# Tuning an antibody against a topoisomerase zinc finger protein

The target is a DNA topoisomerase type IA zinc finger domain-containing protein from Bacilli, possibly just one domain of it. The binder is an antibody Fv, numbered sequentially along each chain.

Target: MIGTCPKCQHHIVDKGEFLGCDNYPECKFTLPKKWSGKTIPKKNIQELLEKGTTSEIKGFKSKKGKNFNAKLKIVENRVTFDFDK

Starting design: VH: EVQLVESGGGVVQPGRSLRLSCAASGFRFDLFGMHWVRQAPGKGLEWVAVIGADGSKKYYADSVKGRFTISRDNSKSTLYLQMNNLRAEDTAVYYCARDLDVDDGDEDLPSSALKYWGQGTLVTVSS VL: QSVLTQPPSVSAAPGQKVTISCSGSSSNIGERDVSWYQQLPGTAPKLLIYDNDERLSGIPDRFSGSKSGTSATLGITGLQTGDEADYYCGTVDVDLDATVFGGGTKLTVL

Folding the sequences together gives this model.
């Protein structure tokens, strides 16, 4: 068990290739284990599940190979980069 | 067990169309980007196209842009390639392939790590 | 002509070591990670190495990968006759917005 599902309050569990809600298919919420090739630290996964957003995560690599930092946030049933201001 | 099964190949005349299908099973199809890769007889691999997990992002090789359309139906776990205005140089075995990692929505499409491949379907374009 | 350049063929005796080079540019290998594929005769390609040097689960450790600058290398030690295949490098070219492959290298085990 990784944490509590923010959508339906069931459990987020390791599904092998991704983290997903154990209430599937009723709840389709998922998290990738990697973002831009980076494995996301457990601390940031917990922030995301608890607060809906993370603190800044360093060391992502863009399509052009440039390093960048970003937060993650939950949008619907998926997680996305948050470049906020 | 992950399976990808291509179908729809055949012999057609230049200028005609074909639609390829790839039936997927054994994984959450809606979470992964999917590719078409082709291989002309006796030649190397040539990447054709990729479509993101939700179907919104698509990229094509220059050699097929404007003629081929990649699409997917996540409710049927099926990937498609619509091939219009076929040319002799489109003759190849066409493979569907799945990304190694779940599609995270990043700008890193296309990718180069393709973990699962079908056995391919042959398209022959000949007069 | 392929965006990535590989030697057309390499050969070595059973038990020996071989390396296969993959030469690209700043817009592909210089910026993005390299994958390596094995294609046995009559079969679909099989992913061996991803992220330059990571072996896919189940791939023997006698297969290894590395990258330096705009070039990558696949190493195979302890050659077996079953290693006879075509080998392809692949990466993303950020200027083309495309996945690109090398032209392939035929490995013969003599």
């Amino acid at each position: 068990m990784i944490g509590t599902c923010p959508k339906c309050q069931h459990h987020i569990v390791d599904k092998g290739e991704f983290l997903g809600c154990d209430n599937y298919p009723e709840c389709k919420f998922t998290l990738p284990k990697k973002w831009s090739g980076k494995t996301i630290p457990k601390k940031n996964i917990q922030e995301l599940l608890e607060k809906g957003t993370t603190s800044e995560i360093k060391g992502f690599k863009s399509k052009k190979g440039k390093n960048f930092n970003a937060k993650l946030k939950i949008v619907e049933n998926r997680v996305t980069f948050d470049f906020d201001k | 067990e992950v399976q990808l099964v291509e179908s729809g190949g055949g012999v057609v005349q230049p200028g005609r169309s074909l639609r390829l299908s790839c039936a997927a099973s054994g994984f959450r199809f809606d979470l992964f980007g999917m590719h078409w890769v082709r291989q002309a007889p006796g030649k190397g691999l040539e990447w054709v196209a990729v479509i993101g997990a939700d179907g919104s992002k698509k990229y094509y090789a220059d050699s097929v842009k404007g003629r081929f359309t990649i699409s997917r139906d996540n409710s049927k776990s099926t990937l498609y390639l619509q091939m219009n205005n076929l040319r002799a140089e489109d003759t190849a075995v066409y493979y569907c392939a799945r990304d190694l990692d779940v599609d995270d929505g990043d700008e890193d499409l296309p990718s180069s790590a393709l973990k699962y491949w079908g056995q391919g379907t042959l398209v022959t374009v000949s007069s | 002509q392929s965006v990535l350049t590989q030697p057309p063929s390499v050969s070595a005796a059973p038990g020996q070591k071989v390396t296969i080079s993959c030469s690209g540019s700043s817009s592909n290998i210089g910026e993005r990670d390299v994958s390596w594929y094995q294609q046995l005769p009559g079969t679909a390609p099989k992913l061996l190495i991803y992220d330059n040097d990571e072996r896919l689960s189940g791939i023997p450790d006698r297969f290894s990968g590395s990258k330096s600058g705009t070039s990558a290398t696949l190493g195979i030690t302890g050659l077996q006759t079953g290693d006879e295949a075509d080998y392809y490098c692949g990466t993303v070219d950020v200027d083309l917005d495309a996945t690109v492959f090398g032209g392939g290298t035929k490995l013969t085990v003599l």

The antibody sits mostly on target loops. In CDR-H1, VH R28, L31 and F32 cover a patch formed by target E17, F18, Y24 and T30. The acidic CDR-H3 runs past target P32, W35 and S36, while VL meets target K34 and K64.

Each variant is compared with the baseline, the best design so far. All structures and outcomes here are computed, so real binding may differ.

## 1. VH F32W/D106N

VH F32 lies against target E17, and VH D106 hydrogen-bonds to target S36. Is F32W/D106N likely to improve, impair or maintain binding?

Prediction: Likely improves. VH W32 reaches both target E17 and F18, and VH N106 rests on target F81, though VH D103 loses a backbone hydrogen bond to target R78. The larger ring plausibly covers more surface, but either mutation could be responsible. Both join the baseline.

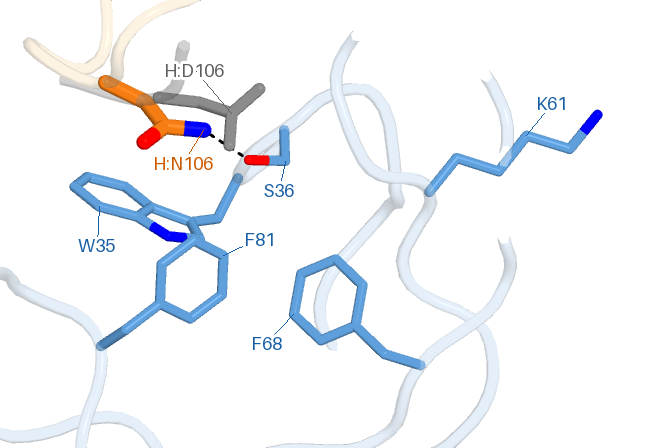
VH D106N near target W35, S36 and F81, with the old side chain gray, the new one orange and target residues blue. Each close-up shows one of several predicted models, with close polar atoms joined by dashes; the discussion ignores those that don't recur across predictions.

## 2. VH D101N/D108P

VH D101 forms a salt bridge with target K34, while VH D108 has no stable contact in this baseline. Is the binder improved by D101N/D108P?

Prediction: It appears not; little changes. VH N101 only grazes target K34, and VH P108 settles against target K63. The bridge may be dispensable, or the new contact may offset its loss.

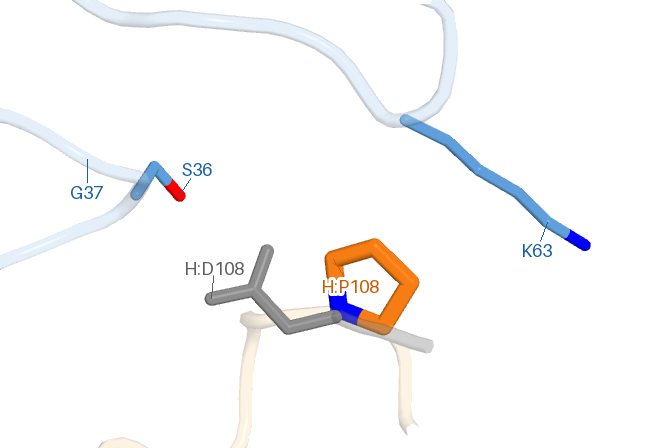
VH D108P with target S36, G37 and K63.

## 3. VH W32N

VH W32 spans target E17 and F18. Would you expect W32N to improve on the baseline?

Prediction: No, a large step backward. VH N32 makes no lasting contact. VH V102 now touches target E17, but VH K115 loses its salt bridge to that residue. A small polar amide probably cannot replace the ring's broad surface.

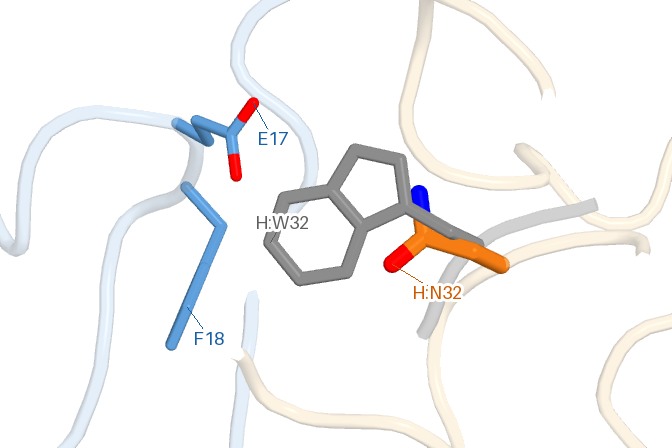
VH W32N with target E17 and F18.

## 4. VH N106S

VH N106 rests on target F81. Should N106S make a stronger binder or a weaker one?

Prediction: Neither; it binds about equally. The shorter serine merely brushes target S36 and F81, suggesting that asparagine's contact adds little.

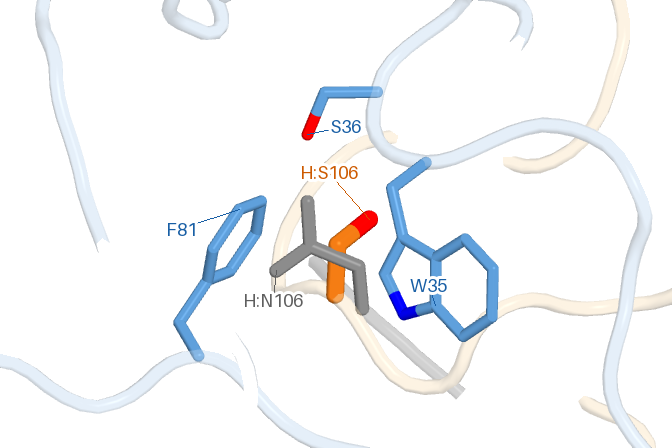
VH N106S with target W35, S36 and F81.

## 5. VH D30E

VH D30, in CDR-H1, has no consistent contact with the target. Does D30E help or harm binding?

Prediction: It helps, and E30 enters the baseline. Glutamate keeps the charge and adds a little length, but it makes no steady contact either, so the contacts leave this gain unexplained.

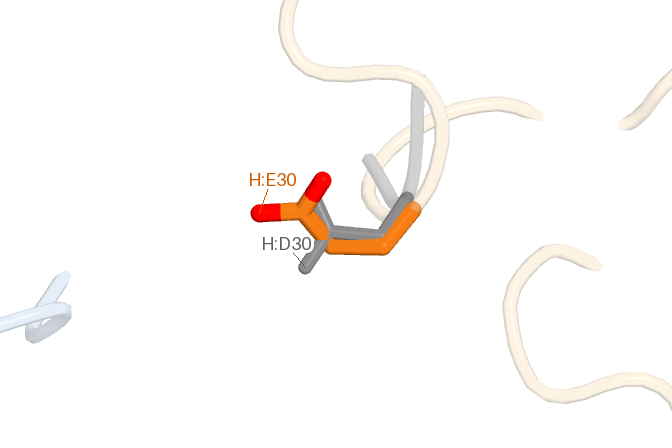
VH D30E, with no target residue close enough to draw.

## 6. VH L31P/G105D

VH L31 nestles against target F18 and T30, and VH G105 skims target W35. Gain, loss or no change from L31P/G105D?

Prediction: A large loss, with no reliable binding pose. Proline may distort CDR-H1 and give up leucine's hydrophobic fit, or aspartate may restrict a turn that needs glycine's flexibility. The two effects cannot be separated here.

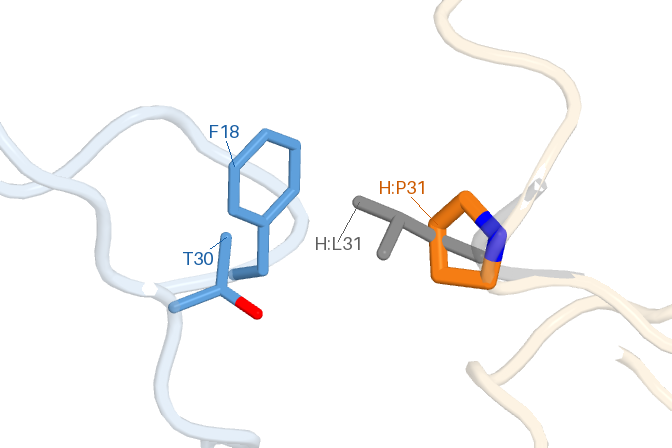
VH L31P overlaid on the baseline's pose, with target F18 and T30.

## 7. VH R28I

VH R28 lies along target F18 and Y24 and hydrogen-bonds to the backbone of target K28. Is R28I likely to improve, impair or maintain binding?

Prediction: Likely impairs, severely. The antibody no longer has a convincing placement. Arginine can lay its long chain against aromatic rings while its tip donates hydrogen bonds, and short, branched isoleucine probably cannot fill that double role.

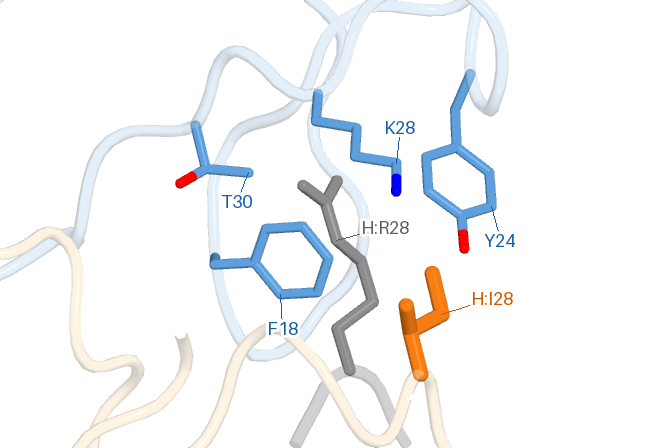
VH R28I with target F18, Y24, K28 and T30.

## 8. VH R28Y/VL E31F

VH R28 holds target F18, Y24 and K28, while VL E31 grazes target K64 and G65. Is the binder improved by R28Y/E31F?

Prediction: It appears not; binding worsens sharply, and the pose becomes uncertain. Losing arginine is the natural suspect after R28I, though the bulky VL phenylalanine could contribute.

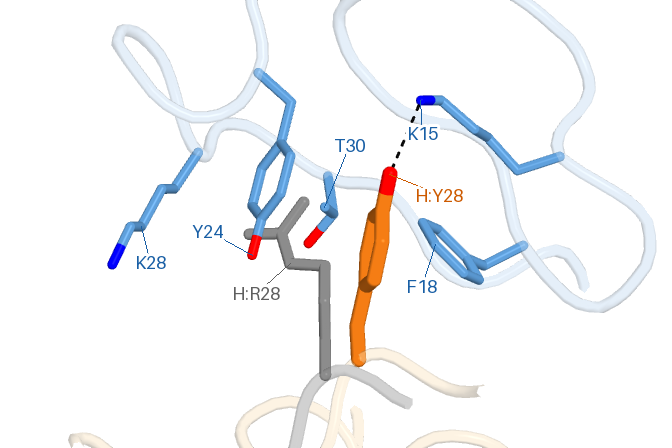
VH R28Y with target F18, Y24, K28 and T30.

## 9. VH G52S/VL E31V

VH G52, in CDR-H2, has no regular target contact, and VL E31 only brushes target K64 and G65. Would you expect G52S/E31V to improve on the baseline?

Prediction: Yes, an improvement, and both mutations are carried forward. VL V31 and V94 now press against target K64, while VH S52 still makes no steady contact. Lysine's hydrocarbon stem may suit small nonpolar neighbors, although an indirect effect of the serine remains possible.

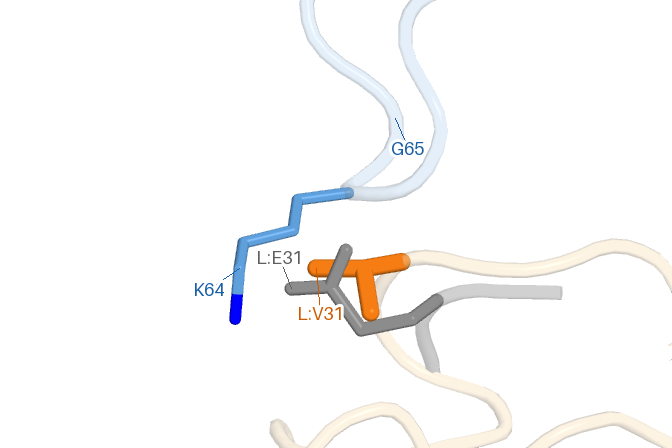
VL E31V with target K64 and G65.

## 10. VH D101N/L109A

VH D101 leans on target K34 and pairs with its charge, while VH L109 skims target K63. Should D101N/L109A make a stronger binder or a weaker one?

Prediction: Neither; it is roughly equivalent. VH N101 keeps only a faint touch on target K34, and VH A109 has no stable contact. The salt bridge again looks optional, perhaps because VL D51 also pairs with that lysine.

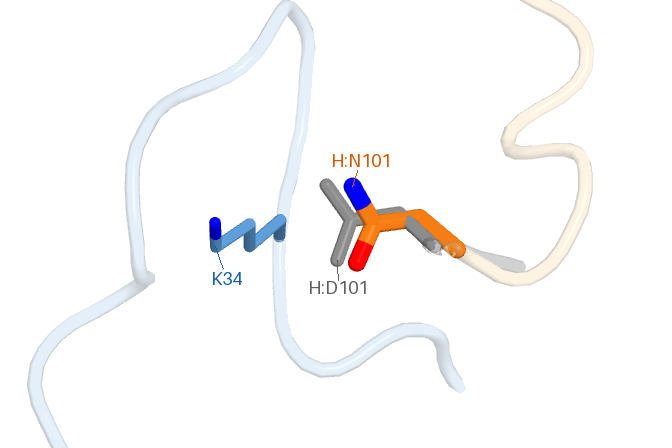
VH D101N with target K34.

## 11. VH E107K/L109E

VH E107 and L109 both lightly touch target K63. Does E107K/L109E help or harm binding?

Prediction: Neither, really. Neither new side chain engages the target. This stretch of CDR-H3 probably faces mostly solvent, where charges are easy to rearrange.

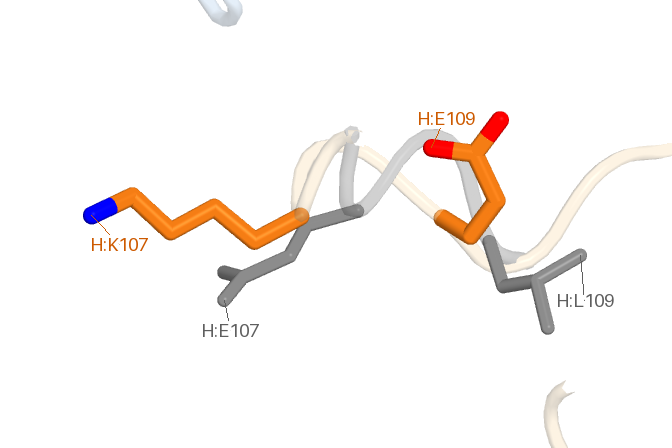
VH E107K and L109E, with no target residue close enough to draw.

## 12. VH L109A

VH L109 sits at the fringe of target K63. Gain, loss or no change from L109A alone?

Prediction: Essentially no change. Alanine grazes the same lysine, so leucine's extra bulk seems to contribute little.

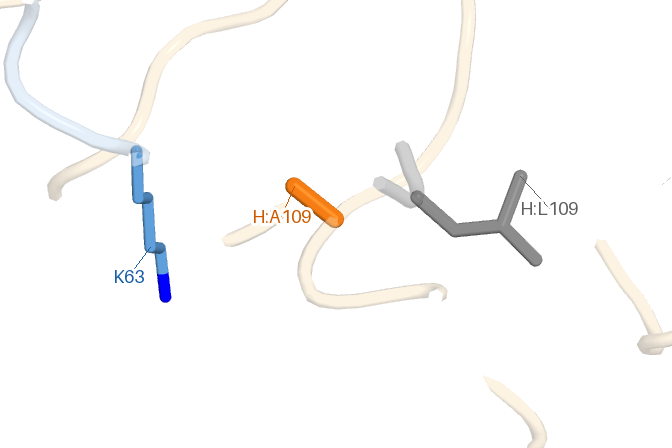
VH L109A with target K63.

## 13. VH W32R

VH W32 covers target E17 and F18. Is W32R likely to improve, impair or maintain binding?

Prediction: Likely impairs, by a wide margin. VH R32 forms a salt bridge with target E17, which VH V102 also touches, but it leaves target F18. VH K115 loses its bridge to target E17, VH D101 its packing against target K34, and VH N106 a hydrogen bond to target S36. Matching the charge apparently cannot replace an aromatic face.

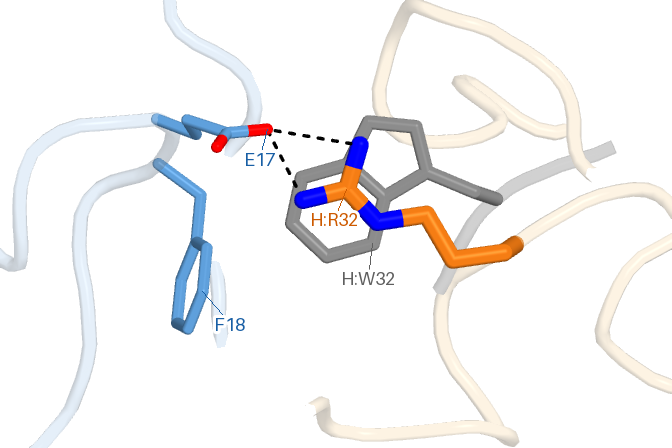
VH W32R with target E17 and F18.

## 14. VH D101N/D104Y

VH D101 pairs with target K34. VH D104 tucks against target P32 and W35 and hydrogen-bonds to the backbone of target S36. Is the binder improved by D101N/D104Y?

Prediction: It appears not; binding worsens. VH N101 just grazes target K34. VH Y104 keeps touching target P32 and W35 and adds target L31 and R78, hydrogen bonds included, but loses the bond to target S36. Since D101N was tolerated in other pairs, tyrosine is the likelier cause. Extra contacts need not mean a better fit.

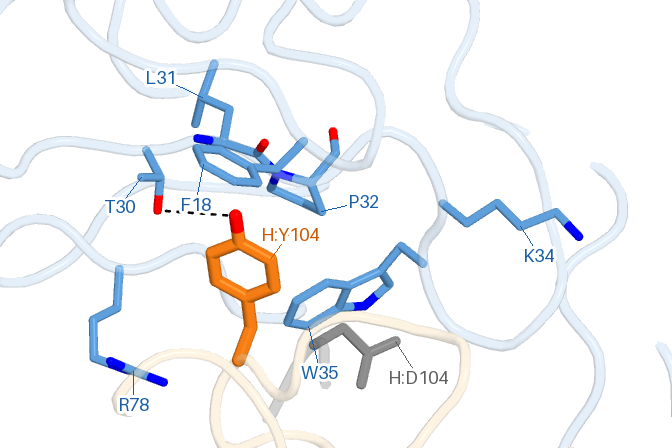
VH D104Y with target L31, P32, W35 and R78.

## 15. VH D101Y/D108H

VH D101 bridges to target K34, and VH D108 brushes target S36 and G37. Would you expect D101Y/D108H to improve on the baseline?

Prediction: No, roughly equal. VH Y101 lies against target K34 and hydrogen-bonds to it. VH H108 meets target S36 and bonds to the backbone of target K61, while VH V102 gains contact with target P32. These additions may merely balance the lost charge pairing.

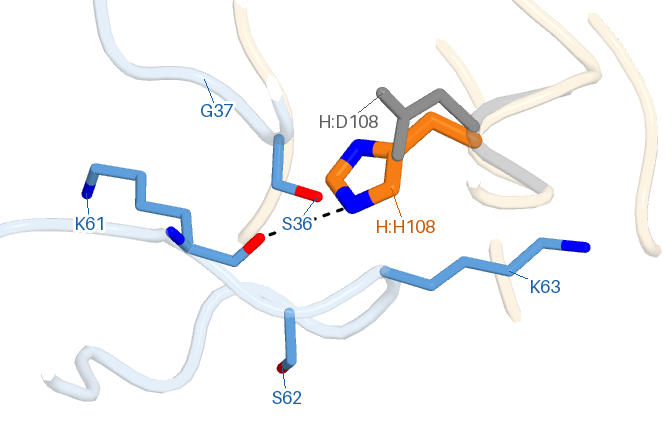
VH D108H with target S36, G37, K61 and K63.

## 16. VH R98K/L109G

VH R98 forms a salt bridge with target E17, and VH L109 skims target K63. Should R98K/L109G make a stronger binder or a weaker one?

Prediction: Neither; it binds about the same. VH K98 preserves the bridge, and VH G109 still skims target K63. VH E107 gains a backbone hydrogen bond to that lysine, while VH K115 loses its bridge to target E17. Either positive side chain seems adequate at VH 98.

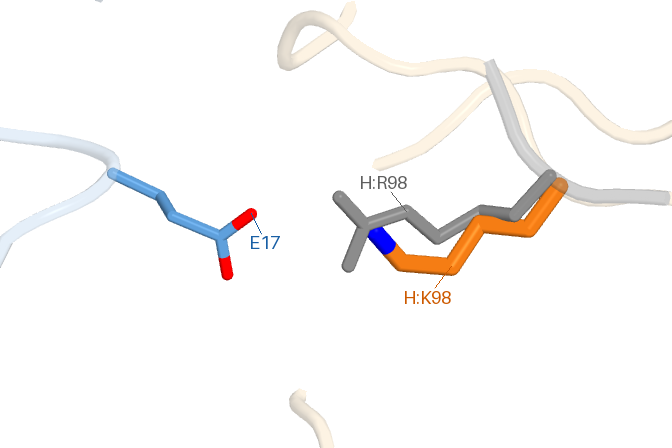
VH R98K with target E17.

## 17. VH W32I/VL V94L

VH W32 rests on target E17 and F18, and VL V94 on target K64. Does W32I/V94L help or harm binding?

Prediction: It harms badly, leaving no dependable pose. The result fits the other losses of the VH ring and hints that hydrophobicity alone is insufficient there, though VL leucine might also crowd target K64.

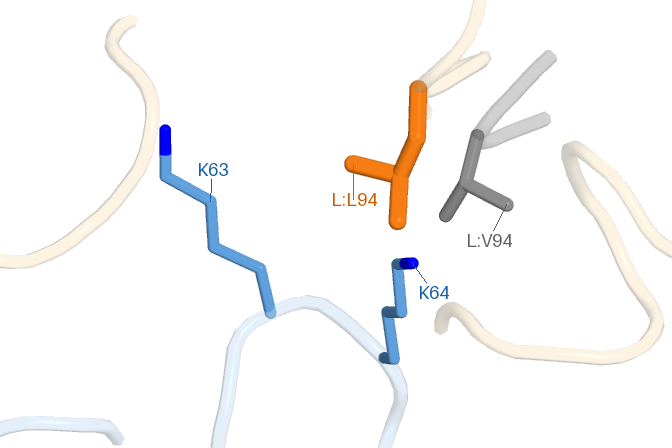
VL V94L with target K63 and K64.

## 18. VH L31Y/VL R32K

VH L31 fits against target F18 and T30, while VL R32 lightly touches target K63. Gain, loss or no change from L31Y/R32K?

Prediction: A large loss, with no trustworthy arrangement of the complex. Tyrosine may be too big for leucine's space. The conservative VL mutation seems less suspect, but neither is tested alone.

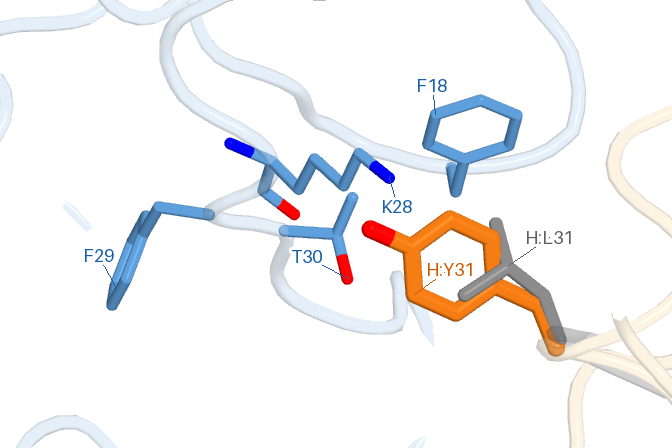
VH L31Y overlaid on the baseline's pose, with target F18, K28, F29 and T30.

## What this target wants

The best design is variant 9, carrying VH D30E/F32W/G52S/D106N and VL E31V. It is predicted to bind far better than the starting design, with a confidently modelled interface.

Final design: VH: EVQLVESGGGVVQPGRSLRLSCAASGFRFELWGMHWVRQAPGKGLEWVAVISADGSKKYYADSVKGRFTISRDNSKSTLYLQMNNLRAEDTAVYYCARDLDVDDGNEDLPSSALKYWGQGTLVTVSS VL: QSVLTQPPSVSAAPGQKVTISCSGSSSNIGVRDVSWYQQLPGTAPKLLIYDNDERLSGIPDRFSGSKSGTSATLGITGLQTGDEADYYCGTVDVDLDATVFGGGTKLTVL

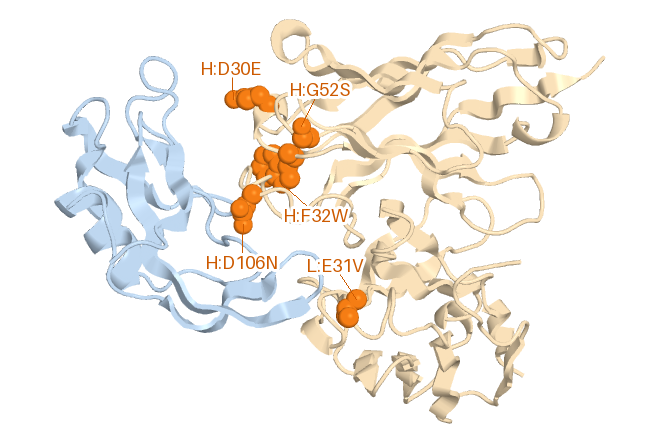
The final complex, with the target pale blue, the binder pale orange and side chains that differ from the start as orange spheres.

Above all, the predictions favor a close CDR-H1 fit around target F18: arginine at VH 28, leucine at VH 31 and an aromatic ring at VH 32, where the best design has tryptophan. Every variant that replaces R28, L31 or W32 fares far worse, although L31 is only ever changed alongside another residue.

Around that core, they favor a positive charge at VH 98 for target E17, a compact aspartate at VH 104 beside target W35 and S36, and valines at VL 31 and 94 against target K64. The evidence for these comes from paired mutations and is less certain. VH E30 helps for reasons the contacts do not reveal, while VH 101 and 106 through 109 tolerate the mutations tried.

The predictions argue against giving up the CDR-H1 ring for a salt bridge, and probably against putting bulky side chains at VH 31 or 104.